A phenylalanine on one of the target's helices sat in the middle of the binding site, with leucines to one side and charged residues around the rim. The target was a PucR C-terminal helix-turn-helix domain-containing protein from Rubrobacteraceae, and the binder was an 82-residue helical minibinder. All structures and binding outcomes here were computed, not measured.

Target sequence: MNPKNLLRRLASSPDLAPFRELVRPLAEHDRRRGSDLIRTLRVYFACGANASEAADRLWLHRNSLLYRLQRISSITGLDLKDPEARFALQIGLLAMEQQERKATVLKVKGRGRE

Starting binder: EDDYTKEEAARKALRFFRKGLKKAAKIRDEASKRGDYTDEELEKIAAILDFLISILRFLRNKGKGAKKFFKRAEEFERKYLQ

Structure prediction before any mutation:
């Protein structure tokens, strides 16, 4: 099994619930308020945690991006300047995605099962 | 059988957890500067994630088997968390 597939499988583990719980408040906030904090965090990580590049990709002024990152820190209780917090949030995002992907596959299989 | 109280086991497990996070974060940050992961880096991150999962499982199980767990954790630390 190649390393990327191993990472995806590990990210599906029920034991990663604490990591998923780190990001769940962001998803709830986005749902309640119509915000895009999860998407903002994903883009930020895709840009190597570079705020200027992330702002450009999101079509935001740098200060607007920085405000969103502050909101993410406030909601999660994690300092985005801390590399360990960034890694934990990346795993949380991956684990949330794998859980959602797994749930969607099970629903499709249950309906179109041959 | 175990030489640890639940509180002692939890504190030691969390120290290993922090060390694993620190190493994985360092690998990620170095790879981000280059723009990609090597296969070796991905293998190390997968091994560290598996280790973190095992720590979380140990903590969920209230630290049962701490002596054996920490022997394995110390071996992992020597091999991957230097």
């Amino acid at each position: 099994m190649n390393p990327k597939n191993l990472l995806r499988r590990l990210a599906s583990s029920p034991d990663l619930a604490p990591f998923r719980e780190l990001v769940r408040p962001l998803a709830e906030h986005d749902r309640r308020r119509g915000s895009d904090l999860i998407r903002t965090l994903r883009v930020y990580f895709a840009c190597g945690a570079n705020a200027s590049e992330a702002a450009d990709r999101l079509w935001l002024h740098r200060n607007s991006l920085l405000y969103r990152l502050q909101r993410i820190s406030s909601i999660t209780g994690l300092d985005l300047k801390d590399p360990e917090a960034r890694f934990a949030l990346q795993i949380g995002l991956l684990a949330m995605e794998q859980q959602e992907r797994k749930a969607t596959v099970l629903k499709v299989k249950g309906r179109g099962r041959e | 059988e175990d030489d640890y109280t639940k509180e002692e086991a939890a504190r030691k497990a969390l120290r290993f957890f922090r060390k694993g996070l620190k190493k994985a974060a360092k690998i990620r940050d170095e790879a981000s500067k280059r723009g990609d992961y090597t296969d070796e880096e991905l293998e190390k991150i997968a091994a560290i994630l598996d280790f973190l999962i095992s720590i979380l499982r140990f903590l969920r199980n209230k630290g049962k088997g701490a002596k054996k767990f920490f022997k394995r954790a110390e071996e992992f630390e020597r091999k991957y968390l230097q």

## Round 1: L21I

Leu21, on the binder's first helix, lay against the target's Phe19, Glu84 and Phe87. With L21I, the binder was predicted to grip the target far worse than the starting design did. No reliable bound pose emerged. Isoleucine is as hydrophobic as leucine but branches nearer the backbone, so shape was probably the problem.

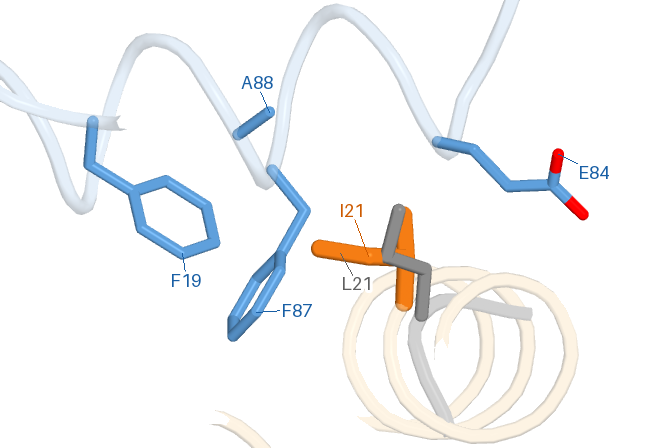
L21I laid onto the earlier pose, with the old side chain gray, the new one orange, and target Phe19, Glu84, Phe87 and Ala88 blue. These views use one predicted model apiece and draw its polar contacts as dashes; only those that persist from model to model count as bonds in the text.

## Round 2: D29E

Further along the first helix, Asp29 formed a salt bridge with the target's Arg86. Predicted affinity improved with D29E, and the change was carried forward. Glu29 made the same salt bridge, and its extra methylene may have let the charges meet with less strain.

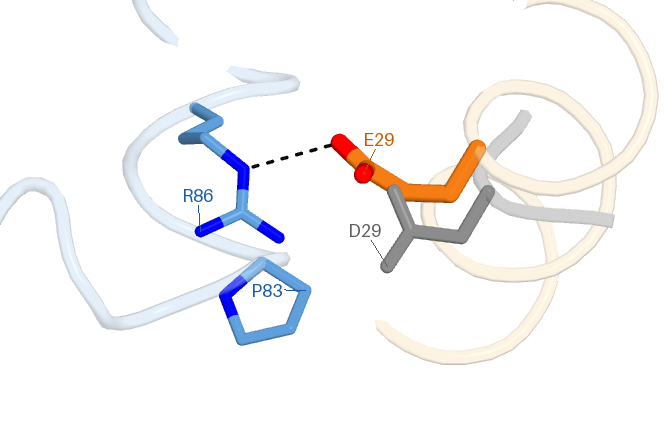
D29E beside target Pro83 and Arg86.

## Round 3: A24L

The binder's Ala24, also on the first helix, rested on the target's Phe87. The A24L variant's affinity was estimated to be far lower than that of the best design so far. The binder could not be placed with confidence, which suggested that the ring left too little room for leucine.

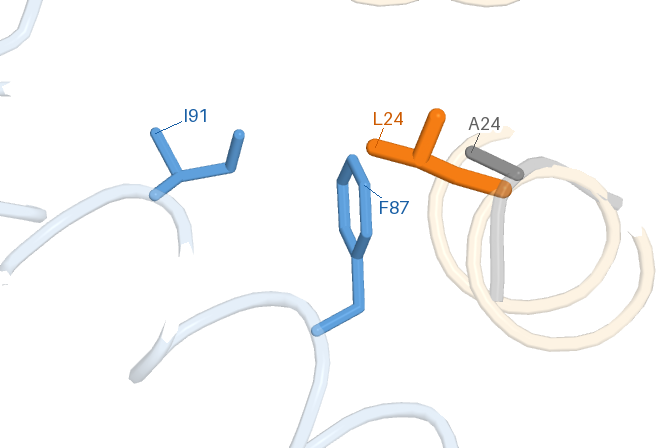
A24L laid onto the earlier pose, near target Phe87 and Ile91.

## Round 4: E1D

Glu1, in the loop at the binder's N-terminus, had no lasting contact with the target. E1D was predicted to bind more tightly than the best design so far, and it was kept alongside D29E. Asp1 made no steady contact either, so the interface did not explain the gain.

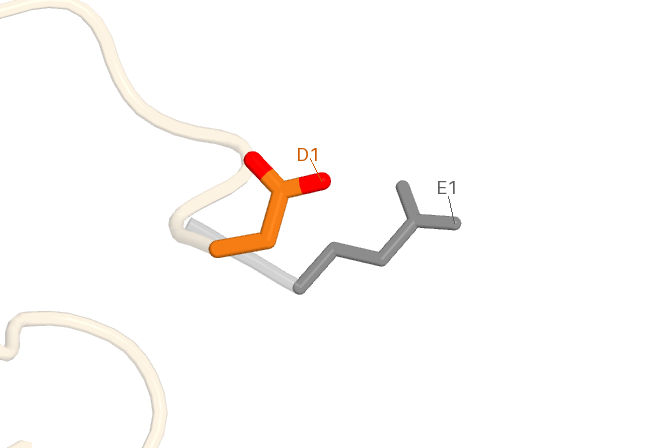
E1D with the old binder laid onto the new pose and no target residue close enough to draw.

## Round 5: E29Q

The binder's Glu29 now touched the target's Pro83 as well as pairing with Arg86. Where E29Q was made, modelled affinity fell steeply. The variant had no dependable pose. Glutamine has nearly the shape of glutamate but no charge, which pointed to the salt bridge as the important feature.

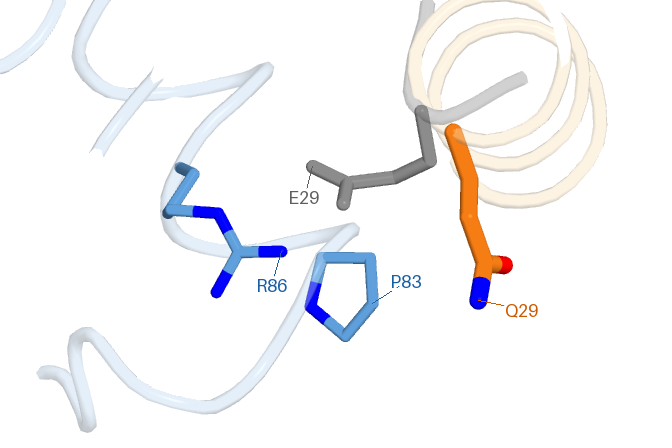
E29Q laid onto the earlier pose, beside target Pro83 and Arg86.

## Round 6: E29V

The same glutamate, next to the target's Pro83 and Arg86, was changed to valine. With E29V, the binder was expected to hold the target far more weakly. Again no convincing complex was found. Valine cannot form a salt bridge and is less favorable in a helix, and both may have counted.

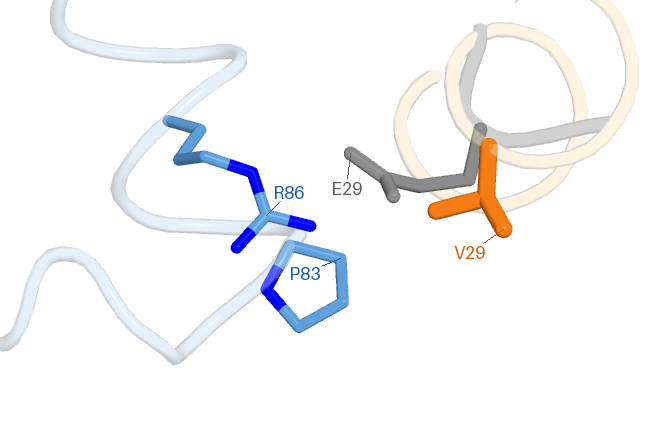
E29V laid onto the earlier pose, with target Pro83 and Arg86.

## Round 7: R28N

Arg28, on the binder's first helix, contacted the target's Phe87 and hydrogen-bonded to Gln90, while lying close to the like-charged Arg86. Predicted affinity was greatly improved by R28N, making E1D/R28N/D29E the best design so far. Asn28 kept the Phe87 contact and the hydrogen bond, probably while relieving repulsion from Arg86. Elsewhere, binder Ala25 gained contact with Phe87, and binder Ile45 drew away from the target's Leu7.

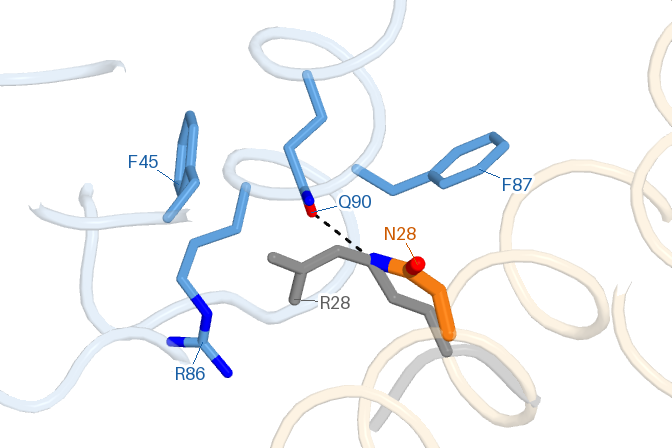
R28N among target Phe45, Arg86, Phe87 and Gln90.

## Round 8: A24F

The binder's Ala24, still against the target's Phe87, was changed to phenylalanine. The A24F variant's affinity was estimated to be far below that of the best design so far. No trustworthy pose resulted. Aromatic rings can stack well, but this one presumably had no more room than leucine had.

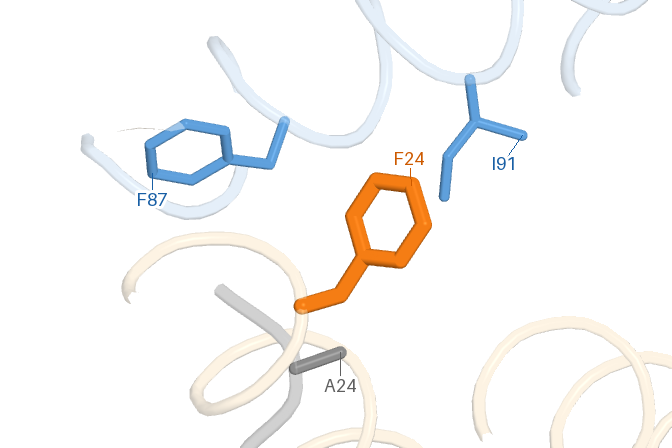
A24F near target Phe87 and Ile91.

## Round 9: K71E

Lys71 sat on the binder's third helix and had no regular partner on the target. K71E was flagged as probably indistinguishable in predicted affinity from the best design so far, and it was not kept. Glu71 also stayed clear of the target, which was likely why reversing the charge mattered so little.

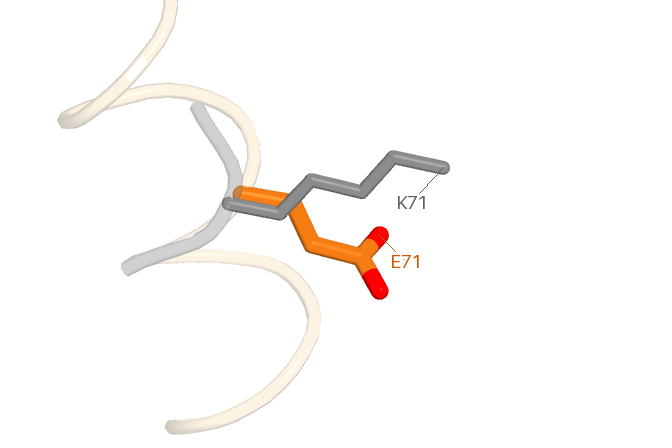
K71E, with no target residue near enough to draw.

## Round 10: A25L

Ala25, on the binder's first helix, nestled against the target's Pro83, Glu84 and Phe87. Where A25L was made, computed affinity dropped sharply. The binder found no well-defined position on the target, perhaps because leucine held apart two helices that alanine had allowed to meet.

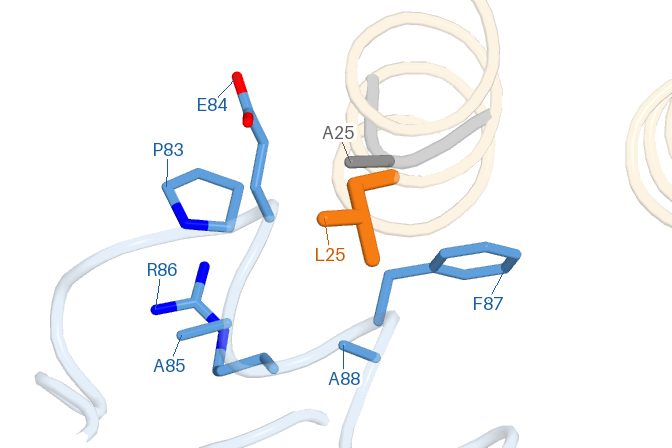
A25L laid onto the earlier pose, beside target residues Pro83 through Ala88.

## Round 11: L52G

Leu52, on the binder's second helix, only grazed the target's Phe19. With L52G, the binder was predicted to grip the target worse. Gly52 made no steady contact, and binder Ala25 and Leu56 parted from target Pro83 and Phe19, respectively. Glycine tends to loosen helices, so the leucine may have mattered mainly as structural support.

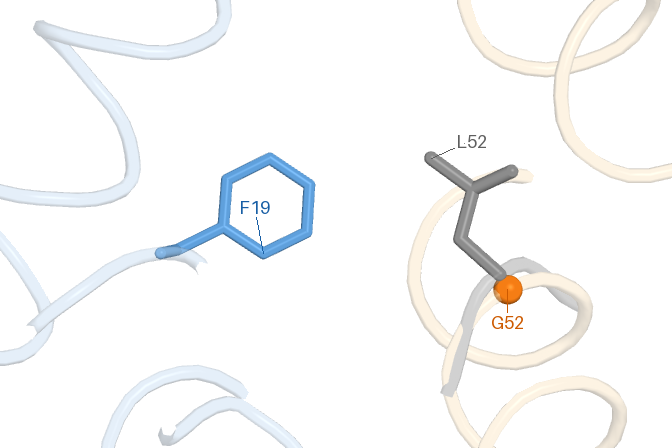
L52G near target Phe19.

## Round 12: D50A

Asp50, on the binder's second helix, leaned on the target's Leu10. Predicted affinity was essentially unaltered by D50A, and the aspartate stayed. Ala50 still reached Leu10, and binder Lys22 picked up a contact with target Glu84. Touching the leucine apparently did not require a carboxylate.

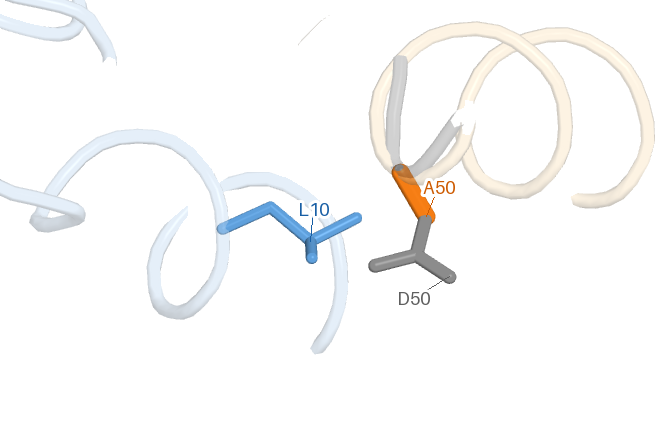
D50A beside target Leu10.

## Round 13: A24I

Isoleucine was next to replace the binder's Ala24, opposite the target's Phe87. The A24I variant's affinity was estimated to be much lower than that of the best design so far. Like the leucine and phenylalanine variants, it gave no reliable pose. Such different shapes faring alike suggested that size was the limit.

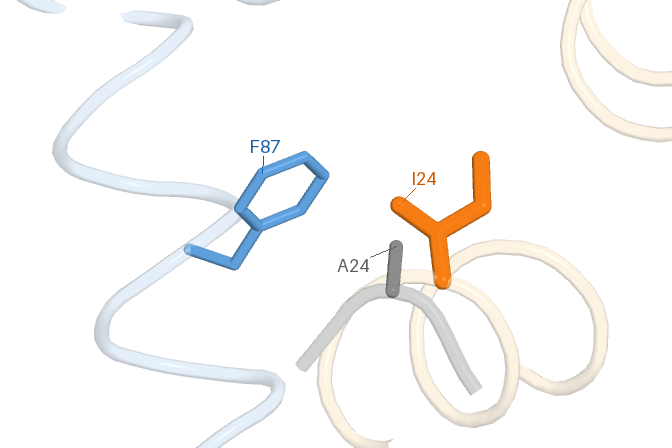
A24I beside target Phe87.

## Round 14: A46K

Ala46, on the binder's second helix, was tucked against the target's Leu6 and Leu7. A46K was flagged in the predictions as probably far looser than the best design so far. Lys46 met Leu10 instead, and the pose shifted. Binder Lys22 and Leu49 gained contacts, but Phe17, Ala25 and Asp39 lost theirs with target Phe19, Pro83 and Pro3, respectively. A long, charged side chain seemed unable to fit this snug hydrophobic spot.

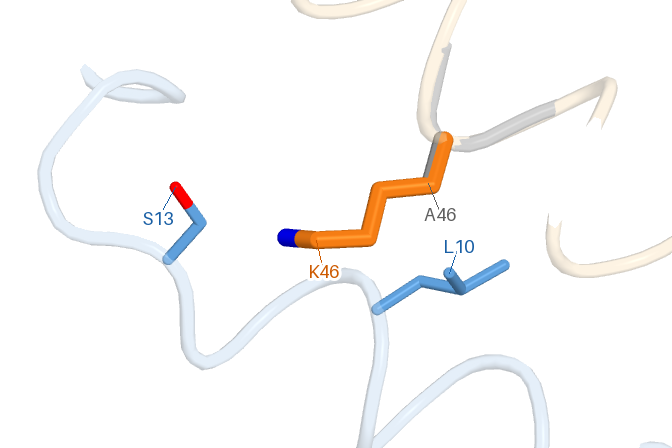
A46K with the old binder laid onto the new pose, near target Leu10 and Ser13.

## Round 15: I45N

The neighboring binder residue, Ile45, pressed against the target's Phe87. Where I45N was made, expected affinity declined. Asn45 only brushed target Leu7 and Phe87, and binder Ala25 also lost touch with Phe87. A polar amide was probably a poorer cover for the ring than a hydrocarbon side chain.

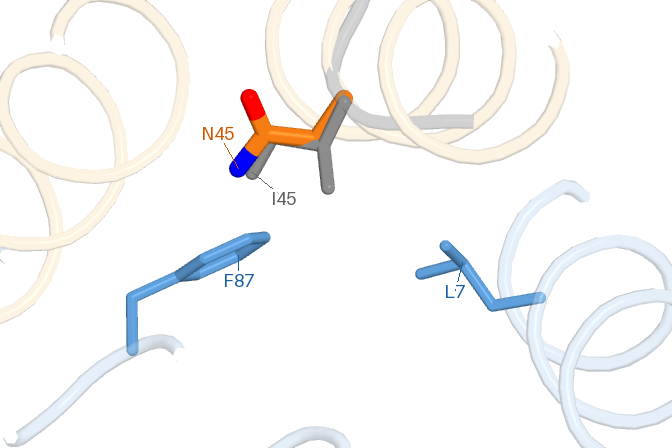
I45N near target Leu7 and Phe87.

## Round 16: I53Y

Ile53, on the binder's second helix, fitted among the target's Leu10 and loop residues Ser13, Asp15 and Leu16. With I53Y, the binder's modelled grip was far weaker. Tyr53 kept Ser13 and Asp15 but lost both leucines, suggesting that its ring was too bulky to settle between them. Binder Leu49 gained contact with target Phe87, while Ala25 left target Pro83, and Asp39 and Glu43 left target Pro3.

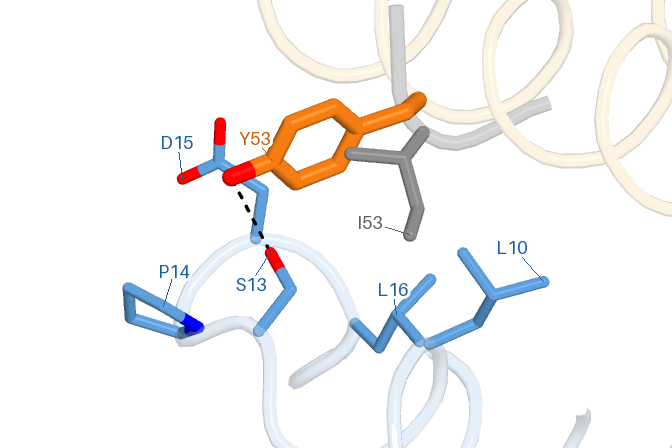
I53Y beside target Leu10 and Ser13 through Leu16.

## Round 17: A25I

The binder's Ala25, against the target's Pro83, Glu84 and Phe87, was changed to isoleucine. Predicted affinity was severely compromised by A25I. Ile25 kept those partners and binder Ile45 regained target Leu7, but binder Phe17 and Leu56 both lost target Phe19. As with A25L, extra bulk was the likely cause, here disturbing another part of the interface.

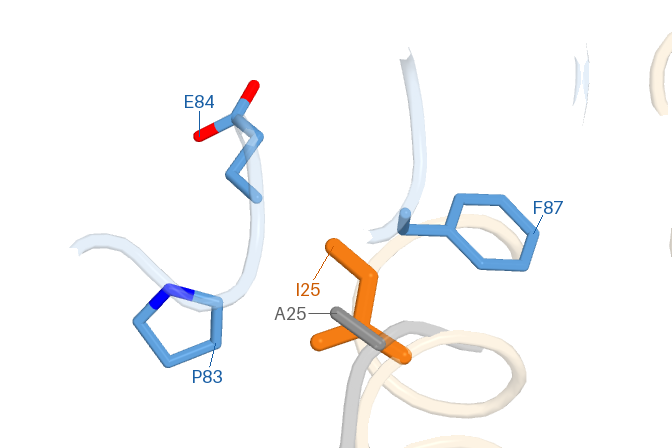
A25I beside target Pro83, Glu84 and Phe87.

## The best design

The best design overall was E1D/R28N/D29E. It was predicted to bind far better than the starting design, and its interface was modelled with confidence.

Final binder: DDDYTKEEAARKALRFFRKGLKKAAKINEEASKRGDYTDEELEKIAAILDFLISILRFLRNKGKGAKKFFKRAEEFERKYLQ

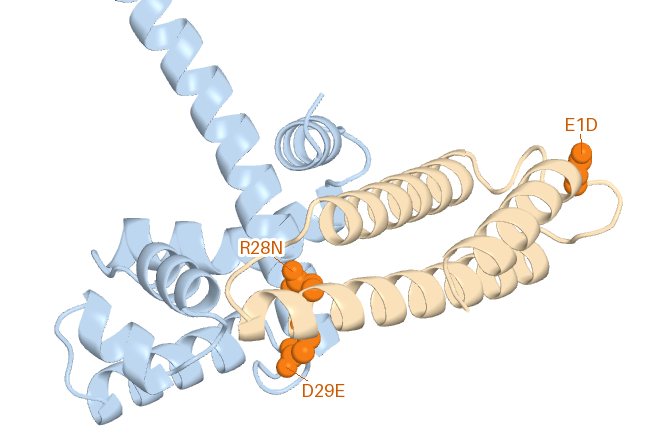
The whole final complex, with the target pale blue, the binder pale orange, and side chains that differ from the start as orange spheres.

## What this target wants

The predictions favored a close hydrophobic fit around the target's Phe87, supplied by the binder's Leu21, Ala24, Ala25 and Ile45. At the edge of that patch, they favored neutral asparagine at binder position 28, hydrogen-bonded to target Gln90, and glutamate at 29, paired with target Arg86.

Along the binder's second helix, small Ala46 and aliphatic Ile53 suited the target's leucines, while position 50 accepted aspartate or alanine. Binder Phe17, Leu49 and Leu56 added hydrophobic contacts, and Arg57 and Arg60 formed salt bridges with target Asp15, though none of these was varied.

On the binder, the predictions argued against bulky replacements for the alanines at 24, 25 and 46, isoleucine at 21, arginine at 28, an uncharged residue at 29, a polar amide at 45, glycine at 52 and tyrosine at 53.